The target is a protein from Eubacteriales, annotated as a WXG100 family type VII secretion target. Its binding site is a helical surface where leucines and isoleucines lie among lysines, glutamates and other polar residues.

Target sequence: MAQIIASTKEISNKRESLIVLSNSLKNKISLLETLGNSLNSMWEGAAKEKYVKQLKTDISKMRNLLKTILEFILILEKIIAIYNKAEKKNEATAVS

The binder is a 122-residue nanobody with this starting sequence: EVQLVESGGGLVQPGGSLTLSCAASGFTFSDAMMAWYRQAPGKKRELVAGINSSGNAFYMDSVKGRFTISRDNAKNSVYLQMNSLRAEDTAVYYCAAYIIKIDSDDNRMVYWGQGTLVTVSS

Backbone model:
């Protein structure tokens, strides 16, 4: 009983931490895209093109990471729901 | 602007079937994960089923084998086929989208529709 409740709190705390980190990552991606667009529009030359291409590749990897984190958050929603139903059933059983 | 519009709710007898639909707009639907939640009178909103961007679905035990979640990326829509309905399935059903809009100042990760009422009654 107590271990299930503590585990639910721990999982919920990790879910909230992932949300905060996901929003921080979103903001950094937005900034980097803005910088990359500015560089791409203001510069020409082979050295700039290589740098901008690498930056776009890195941004794409960051977008994929963000998508993966969202998938983990949905999985945590499922786990929390399972544990909450188990807690509710145990509470009902304990009441005589 | 993210919009989710549920439809297909109604009154149905126990053992009956309904198909809920959720039309989505304002984001890249193919990148989003989608879920159905429900809220019965006097209860907290609860997860029912989810489907990731690749089409892999999961179900809560209370609906597994009776409900099927699916998506149509061409129509920007997610569906919930509900079979063998029971009185305890009576609830307002909500469509949820798990996305982050990078080109927006909106920091929400979960977006909700208005809900559609399903009533299972004799």

Residues are numbered sequentially along each chain, not by an antibody scheme. All structures and outcomes here come from a model that predicts structure, and none has been tested experimentally. Each mutant is made from the running best and compared with it, beginning with the starting design.

What does Phe58→Glu do in the binder's CDR2 loop? Computed binding goes down. An aromatic ring gives way to a negative charge, but neither the starting design nor the mutant can be placed reliably on the target, so contacts cannot explain the difference. The starting design remains the running best.

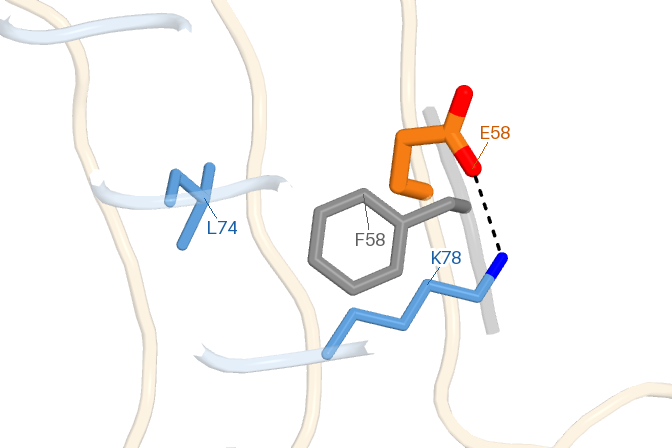
Phe58→Glu is shown with the old side chain in gray, the new one in orange, and target residues Leu74 and Lys78 in blue. Dashes in these pictures mark polar contacts in a single prediction; the description keeps to bonds found in a majority of the models.

How does Met109→Ile fare in CDR3? It sends computed binding up. The nanobody, previously without a dependable placement, now settles with Ile109 against the target's Ile19, Leu70 and Ile73. Isoleucine is branched and less flexible than methionine, which may help it sit firmly in this hydrophobic patch. This mutant becomes the running best.

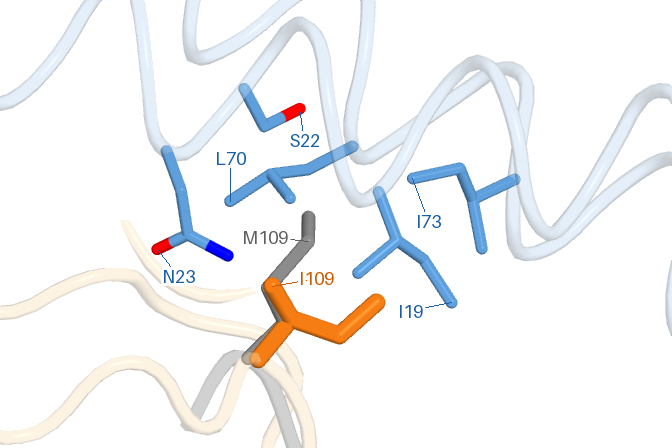
Met109→Ile is shown with target residues Ile19, Ser22, Asn23, Leu70 and Ile73.

What happens with Asp105→Glu, in the same loop? Computed binding holds about steady. The aspartate only grazes the target's Lys26, and the longer glutamate does the same. With the charge preserved and so little contact, the extra length seems to matter little. The running best keeps Asp105.

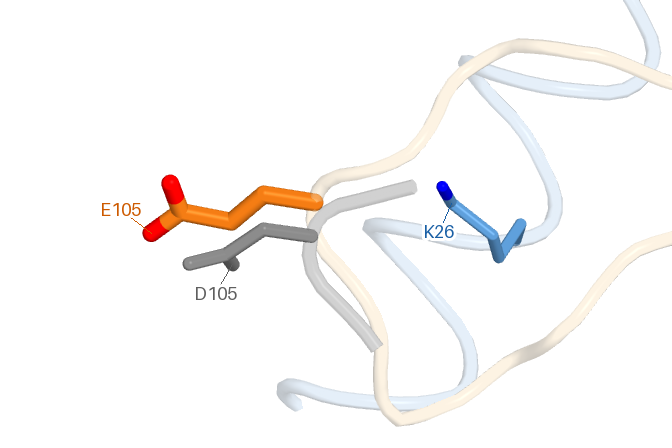
Asp105→Glu appears beside the target's Lys26.

And Asp106→Pro, one position along? Computed binding goes down sharply. The backbone of Asp106 forms a hydrogen bond with the target's Lys26, whereas the mutant has no reliable placement. Proline restricts backbone angles and lacks an amide hydrogen, so it may disrupt the loop shape that supports this bond. Asp106 stays.

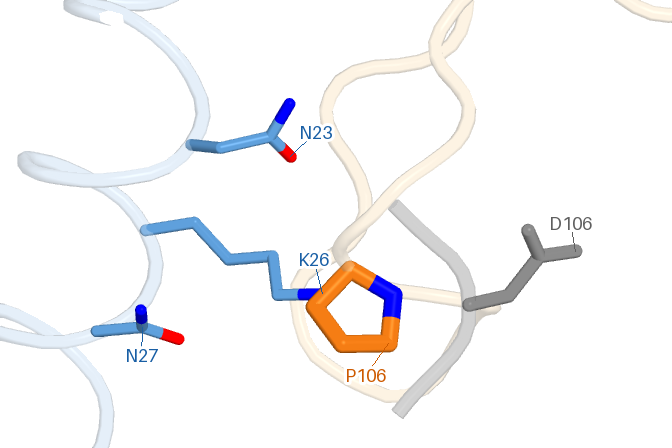
Asp106→Pro is laid onto the earlier design's pose, near target residues Asn23, Lys26 and Asn27.

What comes of Ile102→Glu, also in CDR3? Computed binding is essentially unchanged. Ile102 rests against the target's Lys26, Ile29, Ser30, Arg63 and Leu66. Of these, glutamate keeps only Arg63, forming a salt bridge with it, and it also approaches the target's negatively charged Glu33. The new attraction plausibly offsets the lost packing and the repulsion. The mutation is not carried forward.

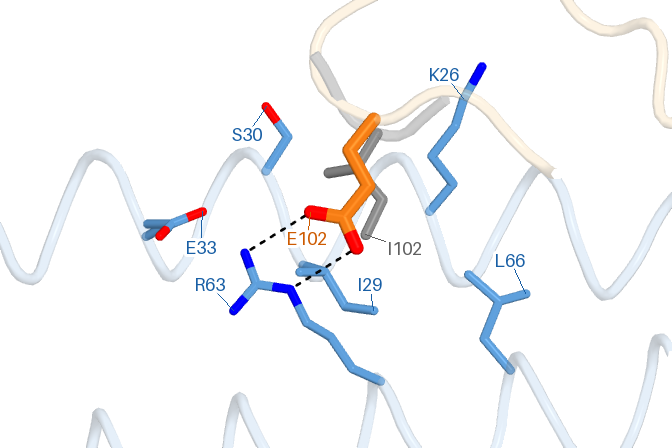
Ile102→Glu is drawn among target residues Lys26, Ile29, Ser30, Glu33, Arg63 and Leu66.

How does the design respond to Asn52→Ser in CDR2? Computed binding stays roughly level. Asparagine just brushes the target's Glu71, and the shorter serine makes no lasting contact, so apparently little is given up. The running best retains Asn52.

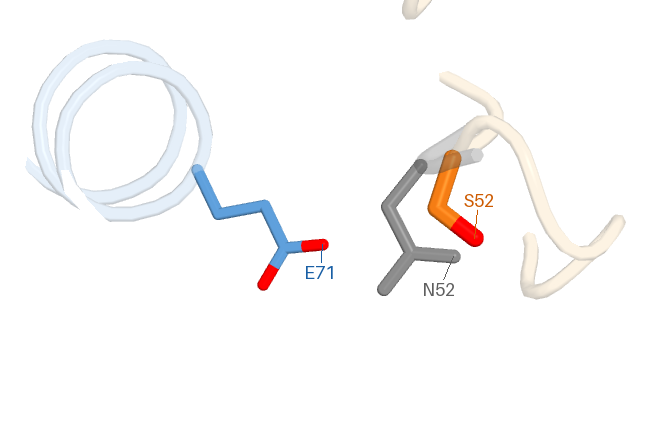
Asn52→Ser is shown near the target's Glu71.

What does Phe58→Glu do now that Ile109 is in place? Computed binding goes far down. In the running best, the ring lies against the target's Leu74 and Lys78; with glutamate, the binder's position becomes uncertain. A nearby lysine might seem to invite an acid, but lysine also has a long hydrocarbon stem, which together with leucine probably suits a ring better. Phe58 is kept.

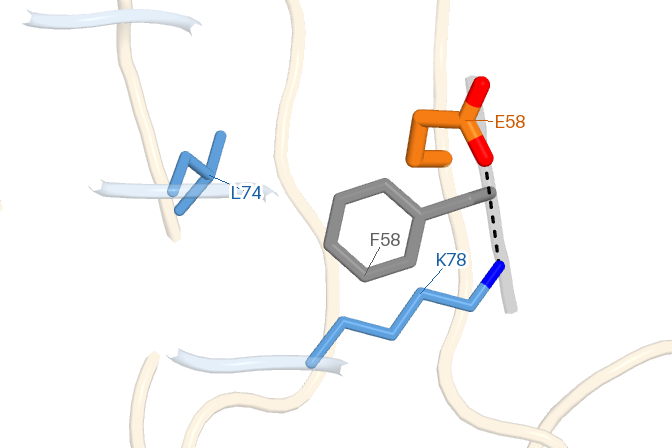
Phe58→Glu appears with target residues Leu74 and Lys78.

Where does Ser53→Lys, in CDR2, take the design? Down goes computed binding. Serine makes only glancing contact with the target's Lys67 and Glu71, and the mutant cannot be positioned with confidence. Although lysine could in principle pair with Glu71, its bulk or its repulsion from Lys67 may count for more. Ser53 remains.

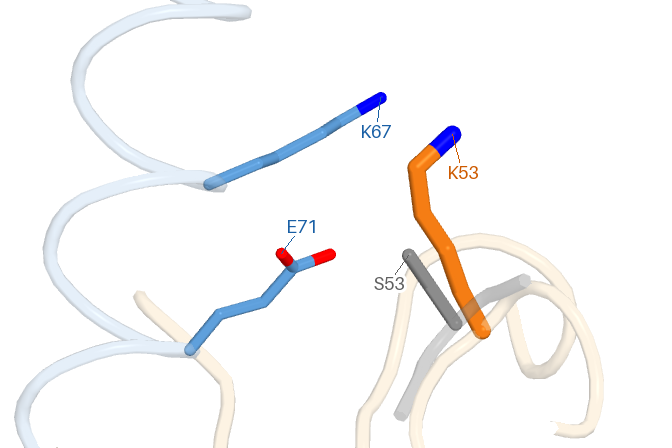
Ser53→Lys is drawn with target residues Lys67 and Glu71.

What about Asn107→Phe in CDR3? This mutation takes computed binding down. Asn107 sits against the target's Asn23, makes a backbone hydrogen bond with it, and also hydrogen bonds to the target's Lys26. The mutant finds no dependable fit, perhaps because a bulky nonpolar ring cannot replace a small amide among these polar partners. The running best is unchanged.

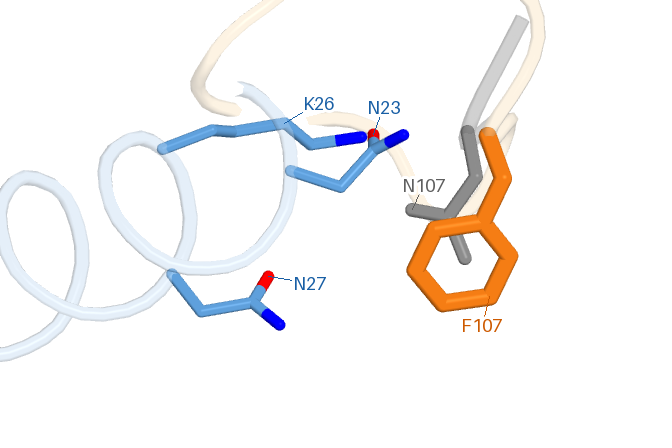
Asn107→Phe is shown with target residues Asn23, Lys26 and Asn27.

How does Ile100→Asp turn out, earlier in CDR3? Computed binding goes down a long way. Ile100 nestles among the target's Ser22, Lys26, Leu66 and Leu70, while the aspartate mutant has no settled placement. Burying a charge beside leucines means stripping away its water, a cost that the nearby lysine probably cannot repay. The mutation is dropped.

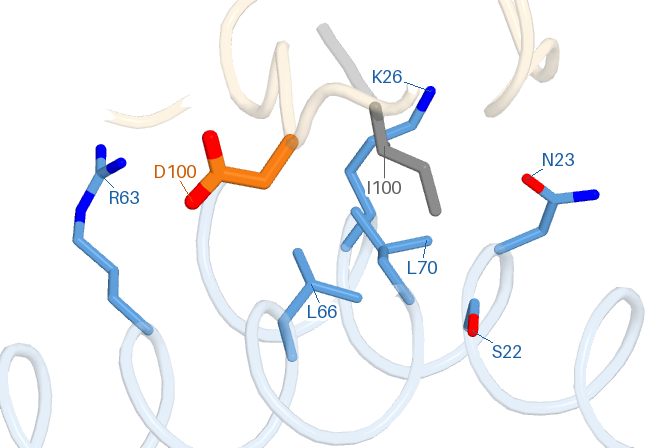
Ile100→Asp appears among target residues Ser22, Asn23, Lys26, Arg63, Leu66 and Leu70.

What follows from Phe58→Gly in CDR2? Computed binding goes steeply down. Glycine removes the side chain that meets the target's Leu74 and Lys78, and the arrangement of the complex becomes uncertain. Since glycine adds no charge, the simplest reading of both this mutant and the glutamate one is that the ring's packing matters. Phe58 stays in place.

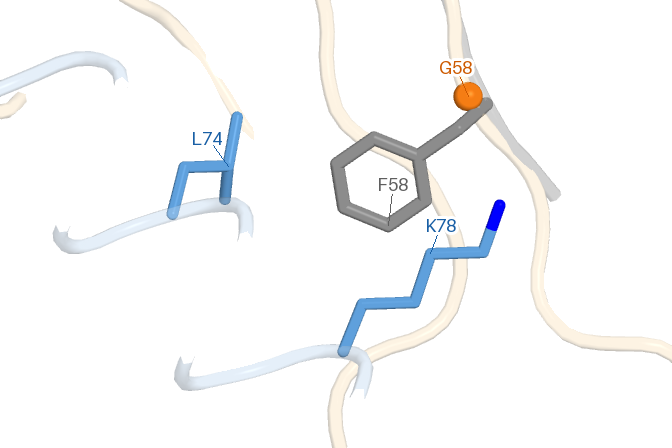
Phe58→Gly is drawn beside target residues Leu74 and Lys78.

What is the effect of Asp106→Glu in CDR3? It moves computed binding down. The charge is preserved, yet a design with a backbone hydrogen bond to the target's Lys26 gives way to one that cannot be reliably placed. That contact alone does not explain the result. Taken with the proline mutant, it suggests that aspartate's short side chain helps shape the loop. Asp106 is retained.

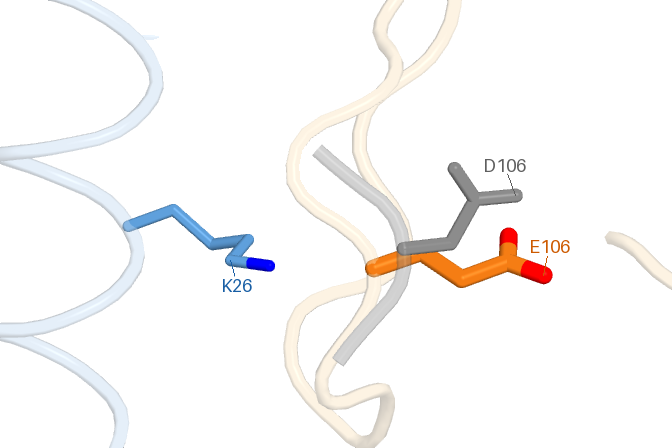
Asp106→Glu is shown next to the target's Lys26.

How does Ile100→Val fare in the same loop? Computed binding goes up. Valine, one carbon smaller, loses touch with the target's Ser22 but still meets Lys26, Leu66 and Leu70. Elsewhere, the binder's Asp31 gains packing against the target's Lys67, and the binder's Tyr98 against the target's Ile73. Unlike aspartate, valine keeps the position hydrophobic, and its size may let neighboring parts settle closer. Val100 joins Ile109 in the running best.

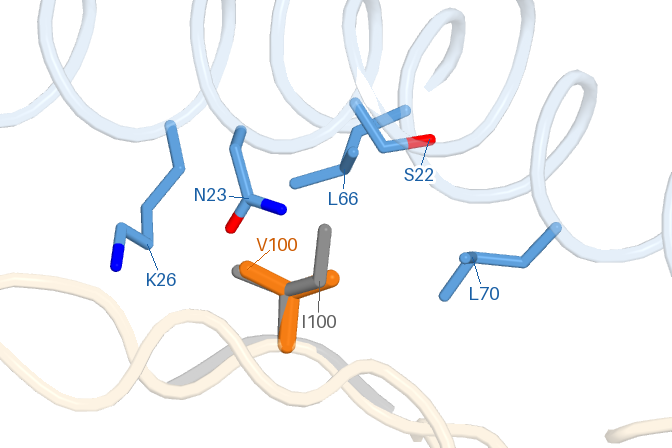
Ile100→Val appears with target residues Ser22, Asn23, Lys26, Leu66 and Leu70.

What happens when Ile102→Thr is made in this new CDR3? Computed binding goes down. Ile102 now contacts the target's Lys26, Ile29 and Ser30. Threonine touches Lys26, Ile29 and Arg63, with a backbone hydrogen bond to Ser30 and a hydrogen bond to Arg63, and the binder's Asp103 is no longer close to the like charge of the target's Glu33. These changes look favorable, so the contacts do not account for the outcome. Ile102 is kept.

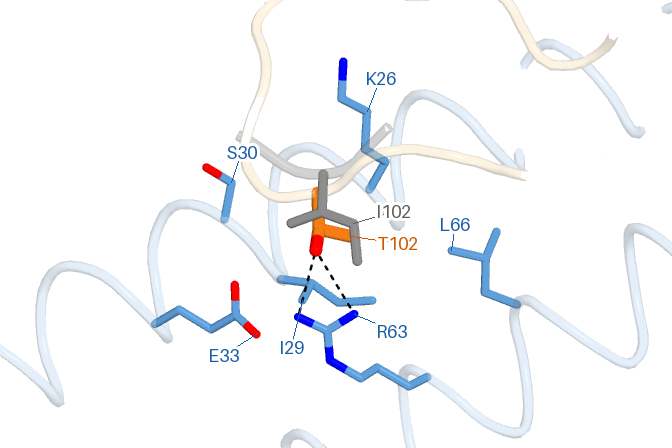
Ile102→Thr is drawn among target residues Lys26, Ile29, Ser30, Glu33, Arg63 and Leu66.

And Ser53→Lys in CDR2, with Val100 present? Computed binding goes down by a wide margin. Serine has no persistent target contact in this running best, yet the lysine mutant loses a reliable placement. The trouble therefore seems to lie in what lysine brings, a long, positively charged side chain, rather than in a lost contact. Ser53 stays.

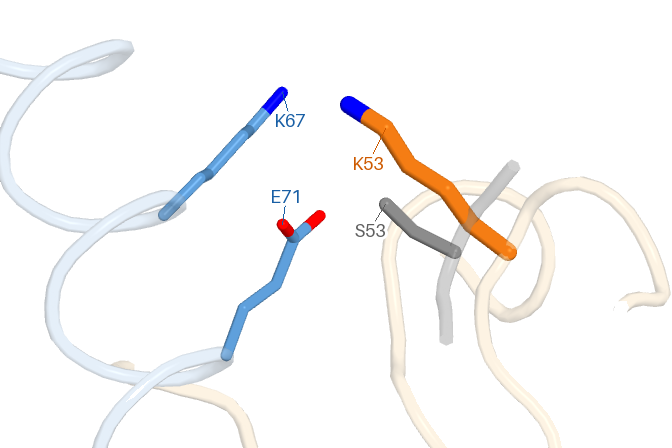
Ser53→Lys is shown beside target residues Lys67 and Glu71.

What does Met33→Ala do in CDR1? Computed binding goes up substantially. Methionine lies against the target's Leu70, Glu71 and Leu74, whereas alanine reaches only Glu71. Around it, however, the binder's Ala35 now meets the target's Leu74, and the binder's Ser53 gains hydrogen bonding to Glu71, including through the backbone. The binder's Asp31 loses its salt bridge with the target's Lys67. Methionine may have been propping the surfaces apart, so that trimming it lets CDR1 and CDR2 fit more closely. This mutant becomes the running best.

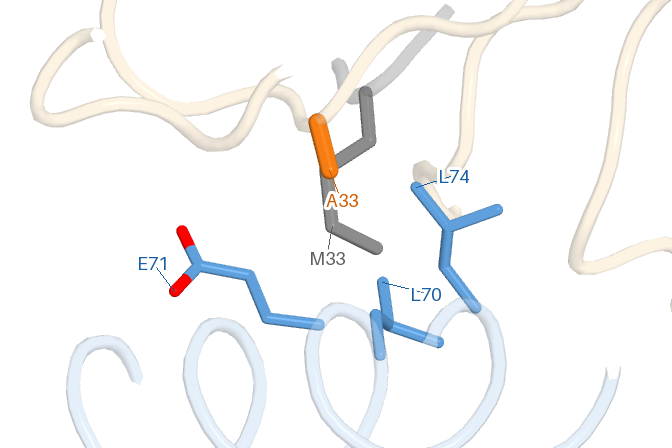
Met33→Ala appears with target residues Leu70, Glu71 and Leu74.

The best design overall carries Met33→Ala + Ile100→Val + Met109→Ile. Its computed binding is far above that of the starting design, and its interface is predicted with confidence.

Final sequence: EVQLVESGGGLVQPGGSLTLSCAASGFTFSDAAMAWYRQAPGKKRELVAGINSSGNAFYMDSVKGRFTISRDNAKNSVYLQMNSLRAEDTAVYYCAAYIVKIDSDDNRIVYWGQGTLVTVSS

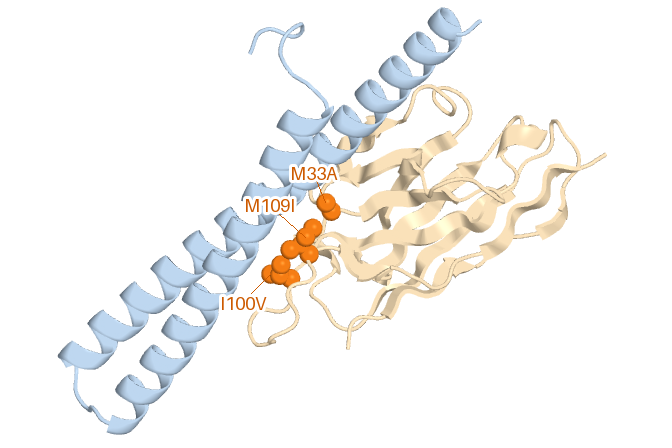
The whole final complex is shown with the target in pale blue, the binder in pale orange, and the side chains that differ from the start as orange spheres.

What, then, does this target want from a binder? The predictions favor well-sized hydrophobic side chains along its helices. In CDR3, that means isoleucine at 109 against the target's Ile19 and Leu70, and valine at 100 against its Lys26, Leu66 and Leu70. In CDR2, an aromatic ring at 58 covers the target's Leu74, Ile75 and Lys78. The binder's Tyr98 and its framework residues Leu47 and Met60 extend the modelled interface along the target from Ile73 to Ala81, though no mutant tests them.

Near the target's Glu71, the predictions favor small binder residues: alanine at 33 and a hydrogen-bonding serine at 53. By the target's Asn23 and Lys26, they favor keeping the binder's short, polar Asp106 and Asn107. Binder positions 52 and 105 tolerate the conservative mutations tried, while 102 accepts isoleucine or, in the design where it is tried, glutamate.

For predicted binding, the things to avoid in the binder are an acid at 100, loss of the ring at 58, methionine's bulk at 33, lysine at 53, threonine at 102, proline or glutamate at 106, and phenylalanine at 107. The predictions favor side chains that let the whole surface fit, even when those side chains touch less of the target themselves.